# Mutating an antibody Fv against a DUF11 domain-containing protein

The target is a DUF11 domain-containing protein from unclassified Actinomycetota.

Target sequence: MATVGLALATAIAAQPVPTADLAIVSNTASAKHAKVGDEVTFTIVATNNGPDAADFNVMWSSDQLQLVSETCDLGISPDTPACEYGTVEPGVTLTTTVVAEVLSTGSKLAIGTGCMVEQTGVINDPNPENNCADATVKIGGKR

Starting Fv, numbered sequentially along each chain: VH: EVQLQESGPSLVKPSQTLSLTCSVTGDSVTSGYWSWIRKFPGNKLEYMGYIYYNGSTIYHPSLKSRISITRDTSKNQYYLQLNSVTTEDTATYYCASELGVVWGAGTTVTVSS VL: DIVLTQSPATLSVTPGDSVSLSCRASQSVNFALHWYQQKSHESPRLLIKYALIRLSGIPSRFSGSGSGTDFTLSINSVETEDFGMYFCQQFLSLHYTFGGGTKLEIK

Modelled complex:
């Protein structure tokens, strides 16, 4: 009846490193064309493909646009330029919205880059190439 | 308030094992991850390794054959063992909380005959 | 391992000068980069997390910029208490690495 002794030999060996495939599903700009001084909205959709939960931020930056405002999913107040989402379970999808103003840099392109950054720095992400995505806007062009 | 304090010998002979303790207050060693970092003479820093909340470990590849990081959850402490030390292991050793937010004061260890 | 190259190795300045410290990664680390300050006889102090975000209590003269492979720590109007070592550290790889450091010293 008491076969508890058979489970006693389970030593805590090297535990698997926590693993989560964090991905930017999409990063889309509200316009394909803009002029200097225009505001463009970037919609960044991020997910945890698992298998483990992970603590992550969604961050946005650009060399050609200045962040004006940031709206995080779940009613979280941003720590600009980051939405700090805390622990996110596998399969959860979160939307981060950035409004940004086109700067006078001389560039013909404005690029907004959205990335997921794991907050603790210790989660193994097997597909780090999908952690970021760009959205591109042509500056000064016609429609 | 999270605080970390290193303790252990200041002098270790070559070929011996260096053993250090980090005592943690204000947080649990079963939460997040906990690190050992060392600073060599000449101001070079090396991230030696860390232990996760679940007991799994990550070690710097150059140390993997010699290093062990363990913990005692009842004492809220975690430990560094570095086997087969040489004079190249002379450094100031720090324990640190996740993301390097809180560091211990550091303990200087000299490896000398 | 991801190599972080900091330049210059030493930067000699007069208080009031504005300076930029460079950290270049051997491959993209996205925003997974920290900046630390270490003054003589002190433990390192985290200044900037995720390349861009200044920690609470850090003076506003410190700022971080960059992503990917090229990162900058800027100090606007250096004060005498700012002299010391500055390190970048990446945490994209599970094998975290530090840059070699920049020594900020009085001219």
């Amino acid at each position: 009846m008491a076969t508890v002794g058979l489970a006693l030999a389970t030593a805590i060996a090297a535990q698997p490193v926590p693993t989560a495939d964090l991905a930017i599903v999409s990063n889309t700009a509200s316009a394909k064309h803009a002029k200097v001084g225009d505001e463009v909205t970037f919609t960044i959709v991020a997910t945890n493909n698992g298998p483990d939960a992970a603590d992550f931020n969604v961050m946005w930056s650009s060399d050609q646009l200045q962040l004006v405002s940031e709206t995080c999913d779940l009613g979280i107040s941003p720590d600009t330029p980051a939405c700090e989402y805390g622990t996110v379970e596998p399969g959860v999808t979160l939307t981060t919205t950035v409004v940004a103003e086109v700067l006078s840099t001389g560039s013909k392109l404005a690029i907004g880059t959205g990335c997921m950054v794991e907050q603790t720095g210790v989660i193994n992400d097997p597909n780090p190439e999908n952690n970021c995505a760009d959205a591109t806007v042509k500056i000064g062009g016609k429609r | 308030e999270v605080q970390l304090q290193e303790s252990g010998p200041s002098l270790v002979k070559p070929s011996q094992t260096l053993s250090l303790t980090c005592s943690v207050t204000g947080d649990s060693v079963t939460s997040g991850y906990w690190s050992w970092i060392r600073k060599f003479p000449g101001n070079k820093l090396e991230y030696m390794g860390y232990i996760y909340y679940n007991g799994s470990t990550i070690y710097h590849p150059s140390l993997k054959s010699r290093i062990s990081i363990t913990r005692d959850t009842s004492k809220n402490q975690y430990y560094l063992q570095l086997n087969s030390v040489t004079t190249e292991d002379t450094a100031t050793y720090y324990c640190a909380s996740e993301l390097g937010v809180v560091w211990g004061a550091g303990t200087t260890v000299t490896v000398s005959s | 391992d991801i190599v972080l190259t900091q330049s210059p190795a030493t930067l000699s300045v007069t208080p009031g000068d504005s300076v930029s410290l460079s950290c270049r990664a051997s491959q993209s680390v996205n925003f997974a980069l920290h900046w630390y300050q270490q003054k003589s006889h002190e433990s390192p102090r985290l200044l900037i997390k995720y390349a861009l975000i200044r920690l609470s209590g850090i003076p506003s003269r410190f700022s971080g910029s960059g992503s990917g492979t090229d990162f900058t720590l800027s100090i606007n109007s250096v004060e005498t208490e700012d002299f010391g070592m500055y390190f970048c550290q990446q945490f994209l790889s599970l094998h975290y690495t530090f840059g070699g450091g920049t020594k900020l010293e009085i001219k």

All structures and binding changes here are computed predictions, not measurements.

## Design 1: heavy-chain S56D

Heavy-chain S56, in CDR-H2, rests against target Q15. In which direction does S56D push binding?

Result: Downward, by prediction. The model cannot place this design reliably, so its contacts are unknown. A charged carboxylate may be costly to bury against this target loop. The parent sequence, the best so far, is kept.

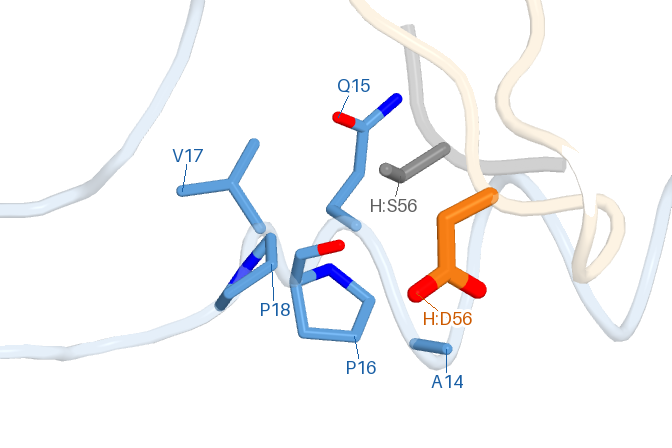
Heavy-chain S56D, with the old side chain gray, the new one orange and target residues A14 to P18 blue. Each close-up shows one of several predicted models, with close polar atoms joined by dashes; a bond that most other predictions lack is treated as absent in the text.

## Design 2: heavy-chain N54Q

Heavy-chain N54, in CDR-H2, only grazes target Q15, P16 and P18. Is binding lost with N54Q?

Result: No, predicted binding is preserved. The longer glutamine leans on target Q15, and light-chain K49 gains a salt bridge to target D79. Losses elsewhere, including the hydrogen bond from heavy-chain Y52 to target V122, may offset these gains. The mutation is not retained.

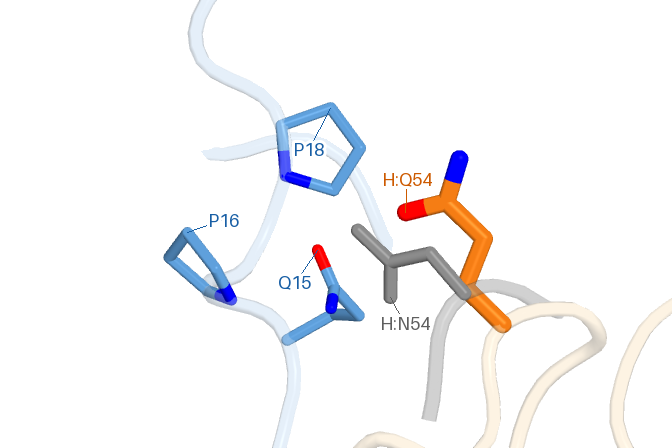
Heavy-chain N54Q beside target Q15, P16 and P18.

## Design 3: light-chain N30I

Light-chain N30, in CDR-L1, lies against target C115 and C132. After N30I, does the Fv bind the target more or less avidly?

Result: Apparently neither; computed binding looks unchanged. Isoleucine covers the same cysteines, suggesting that this spot accepts polar and nonpolar side chains. Elsewhere, heavy-chain Y52 loses its hydrogen bond and light-chain F91 leaves target V117. The parent sequence stands.

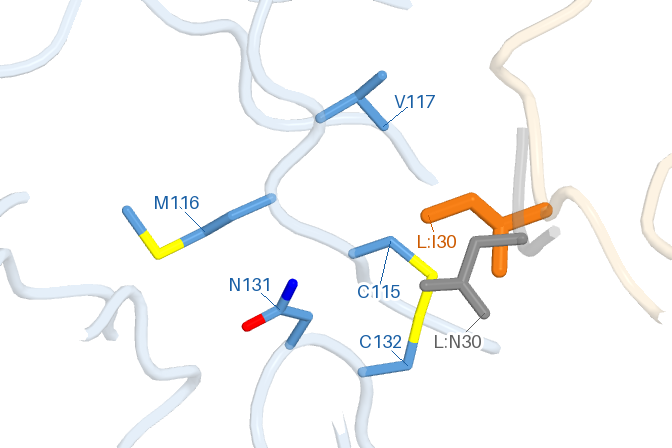
Light-chain N30I near target C115, V117 and C132.

## Design 4: light-chain F91L

Light-chain F91, in CDR-L3, presses on target V117 and G121. How would you describe the impact of F91L on binding?

Result: Negative, the model predicts. No dependable complex emerges, so the reason is a guess: leucine remains hydrophobic but may lack the reach and flat face of the ring. Phenylalanine stays.

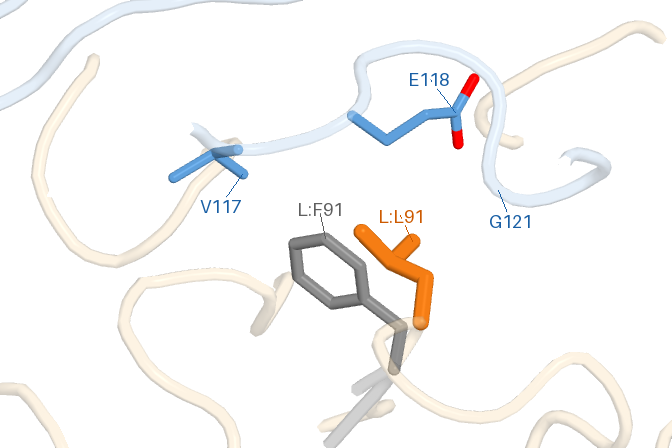
Light-chain F91L with target V117, E118 and G121.

## Design 5: light-chain L94N

Light-chain L94, in CDR-L3, contacts target V122 and N124. In which direction does L94N push binding?

Result: Nowhere; predicted binding stays put. Asparagine hydrogen-bonds to target N124, plausibly compensating for the leucine's packing. Other contacts shift too, with light-chain L92 reaching target P128. The parent sequence is unchanged.

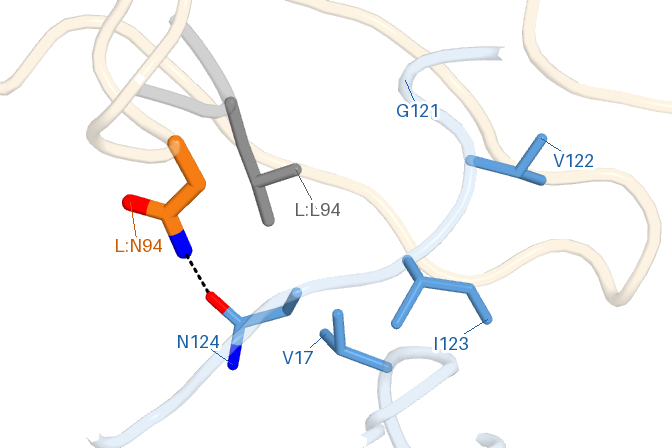
Light-chain L94N beside target V17 and G121 to N124.

## Design 6: heavy-chain Y52P

Heavy-chain Y52, in CDR-H2, nestles against target V17, P18 and V122 and hydrogen-bonds to the V122 backbone. Is binding lost with Y52P?

Result: Yes, modelled binding declines, and the Fv's placement becomes uncertain. Proline has no hydroxyl to donate a hydrogen bond and probably cannot bridge these target loops as tyrosine does. The mutation is dropped.

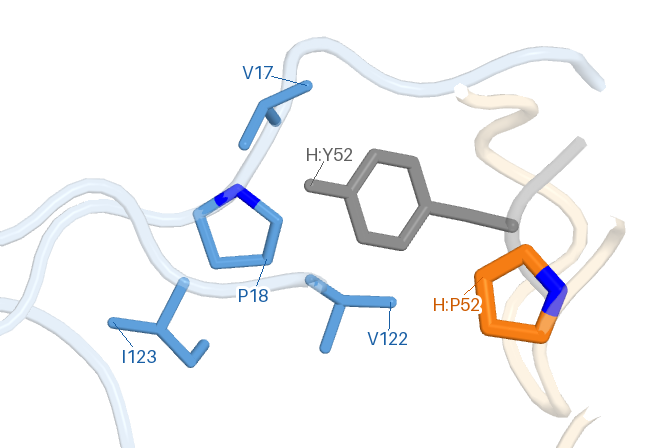
Heavy-chain Y52P among target V17, P18, V122 and I123.

## Design 7: heavy-chain S56I

Heavy-chain S56, the CDR-H2 serine touching target Q15, now becomes hydrophobic. After S56I, does the Fv bind more or less avidly?

Result: Less avidly, it seems from the prediction, which yields no trustworthy arrangement. Since aspartate and isoleucine both do worse, limited room or a need for the hydroxyl is a likelier explanation than charge alone. Serine remains.

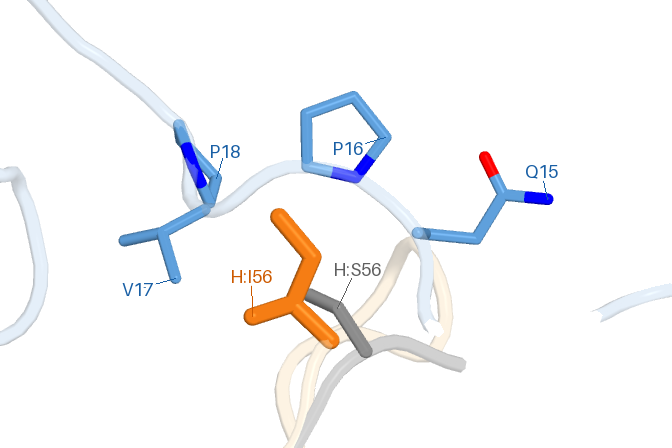
Heavy-chain S56I, laid onto the parent's pose, with target Q15 to P18.

## Design 8: light-chain F31P

Light-chain F31, in CDR-L1, covers target strand residues M59, S61, C115 and V117. How would you describe the impact of F31P on binding?

Result: Most likely negative, according to the model, which settles on no clear binding mode. Proline presumably uncovers this largely hydrophobic patch and may also distort the CDR. The parent sequence is kept.

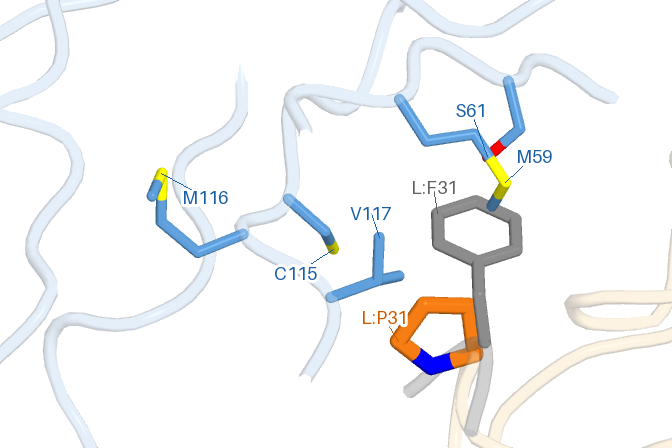
Light-chain F31P facing target M59, S61, C115 and V117.

## Design 9: light-chain Y50S

Light-chain Y50, in CDR-L2, touches target M59, V117 and Q119 and hydrogen-bonds to the Q119 backbone. In which direction does Y50S push binding?

Result: Upward, by prediction. Serine still meets target M59 and hydrogen-bonds to Q119. It may supply the useful hydroxyl without a bulky ring to accommodate. Y50S enters the parent sequence.

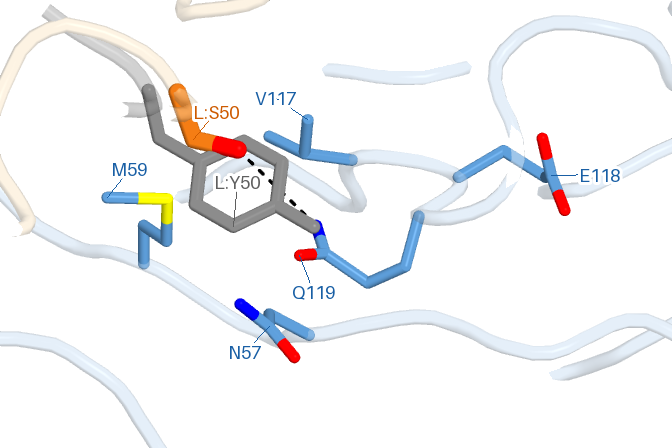
Light-chain Y50S with target N57, M59, V117 and Q119.

## Design 10: heavy-chain Y33S

Heavy-chain Y33, in CDR-H1, sits against target T120 and V122 and hydrogen-bonds to the T120 backbone. Is binding lost with Y33S?

Result: No, the model predicts a gain. Serine makes no lasting target contact, although heavy-chain N54 now meets target P18. The contacts do not readily explain the improvement; perhaps removing the ring lets neighbouring loops settle. Y33S is carried forward.

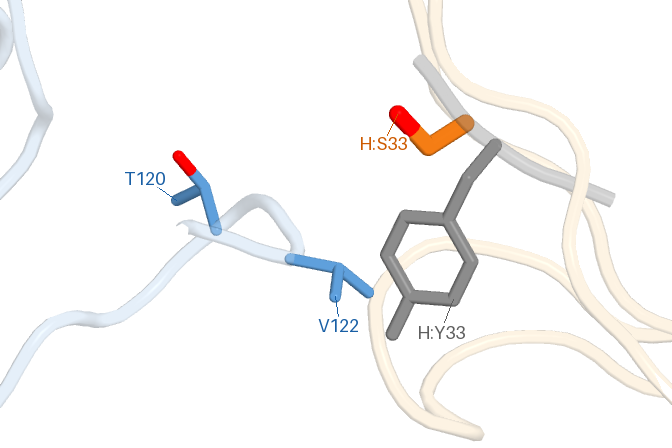
Heavy-chain Y33S with target T120 and V122.

## Design 11: light-chain Y96Q

In the current parent sequence, light-chain Y96 of CDR-L3 merely brushes target V122. After Y96Q, does the Fv bind more or less avidly?

Result: More avidly, the computation suggests. Glutamine makes fuller contact with target V122, possibly because a slim, flexible side chain fits this loop better than a rigid ring. Y96Q joins the parent sequence.

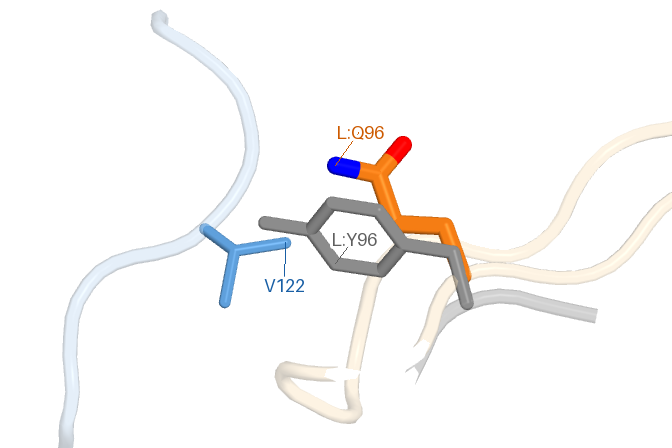
Light-chain Y96Q next to target V122.

## Design 12: heavy-chain I58P

Heavy-chain I58, in CDR-H2, leans on target V17. How would you describe the impact of I58P on binding?

Result: Negative, as modelled. Proline has no persistent contact with the target. Losing the hydrophobic pairing probably matters, and proline's restricted backbone may add strain. Isoleucine stays.

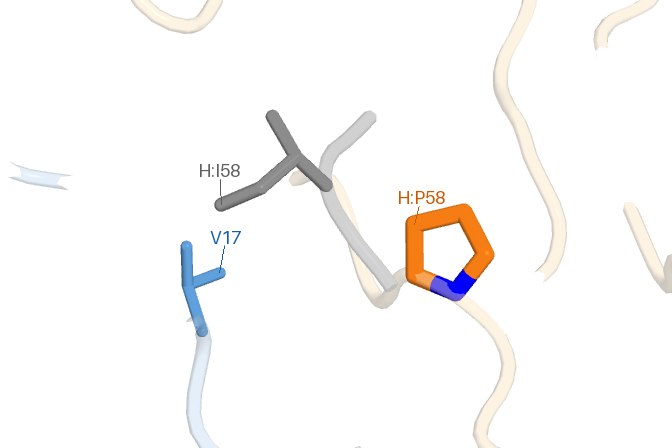
Heavy-chain I58P with target V17.

## Design 13: light-chain S93L

Light-chain S93, in CDR-L3, scarcely reaches target V122. In which direction does S93L push binding?

Result: Nowhere; computed binding stays about level. Leucine finds no stable partner, suggesting a peripheral position. Hydrogen bonds appear from light-chain S50 to target Q119 and from light-chain Q96 to the target G121 backbone, while heavy-chain S56 loses touch with target V17. The mutation is not retained.

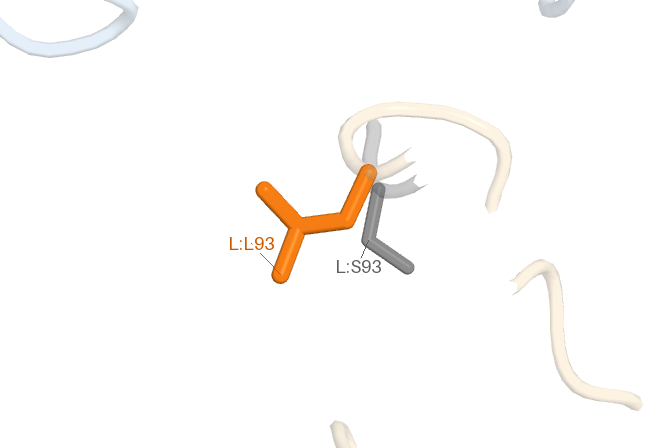
Light-chain S93L, with no target residue near enough to draw.

## Design 14: heavy-chain L99K + light-chain I53L

Heavy-chain L99, in CDR-H3, skims target Q119 and T120, while light-chain I53, in CDR-L2, rests on target M59 and A82. Is binding lost with L99K + I53L?

Result: No, predicted binding is gained. The lysine lies against target Q119 and T120, where its long chain and charged tip may suit the polar surroundings. The new leucine keeps the isoleucine's partners.

The hydrogen bonds gained in Design 13 appear here too, but they brought no net benefit there. Neither mutation is tested alone, so neither can take the credit. Both are carried forward.

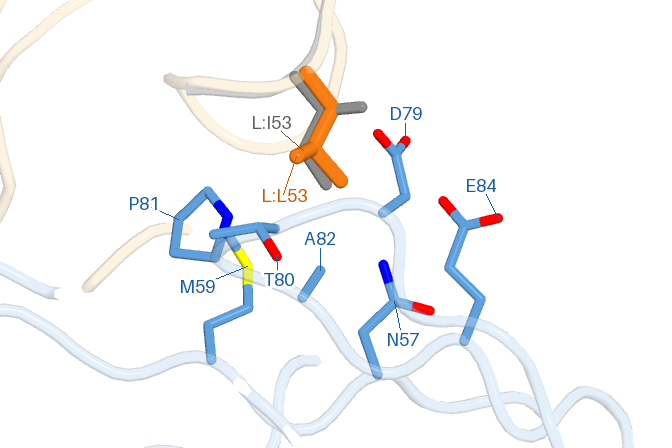
Light-chain I53L with target M59, P81, A82 and E84.

## Design 15: light-chain S50G

Light-chain S50, in CDR-L2, touches target M59 and hydrogen-bonds to target Q119. After S50G, does the Fv bind more or less avidly?

Result: Less avidly, the prediction indicates. Glycine loses the hydrogen bond and hardly reaches target M59. Serine outperforms both tyrosine and glycine, suggesting that this position needs a small side chain that can still hydrogen-bond. Serine is kept.

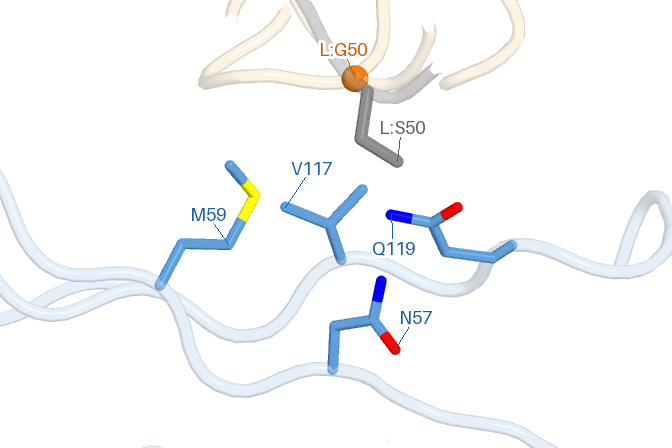
Light-chain S50G near target N57, M59, V117 and Q119.

## What this target wants

The best design combines heavy-chain Y33S + L99K with light-chain Y50S + I53L + Y96Q. It is predicted to bind far better than the starting Fv, and its interface is modelled with confidence.

Final sequence: VH: EVQLQESGPSLVKPSQTLSLTCSVTGDSVTSGSWSWIRKFPGNKLEYMGYIYYNGSTIYHPSLKSRISITRDTSKNQYYLQLNSVTTEDTATYYCASEKGVVWGAGTTVTVSS VL: DIVLTQSPATLSVTPGDSVSLSCRASQSVNFALHWYQQKSHESPRLLIKSALLRLSGIPSRFSGSGSGTDFTLSINSVETEDFGMYFCQQFLSLHQTFGGGTKLEIK

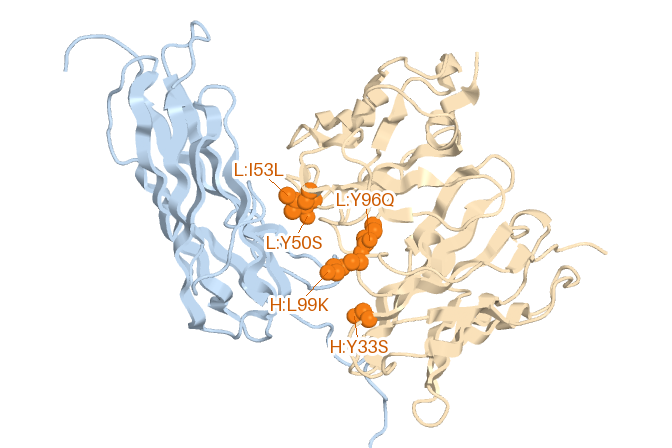
The final complex, with the target pale blue, the Fv pale orange and the mutated side chains as orange spheres.

The predictions favor aromatic anchors on the target's hydrophobic patches: light-chain F31 over target M59, C115 and V117, light-chain F91 on target V117 and G121, and heavy-chain Y52 across target V17, P18 and V122. Aliphatic side chains support them, with heavy-chain I58 on target V17 and light-chain L52 and L53 around target M59.

Around the target loop from Q119 to V122, they favor smaller polar residues over tyrosine at certain positions: serine at light-chain 50 and heavy-chain 33, and glutamine at light-chain 96. Lysine at heavy-chain 99 also appears to fit, though it is tested only in a pair.

They argue against enlarging heavy-chain S56, stripping light-chain S50 to glycine, trading the light-chain F91 ring for leucine, or putting proline at the packing positions. The mutations tried at heavy-chain 54 and light-chain 30, 93 and 94 make little predicted difference.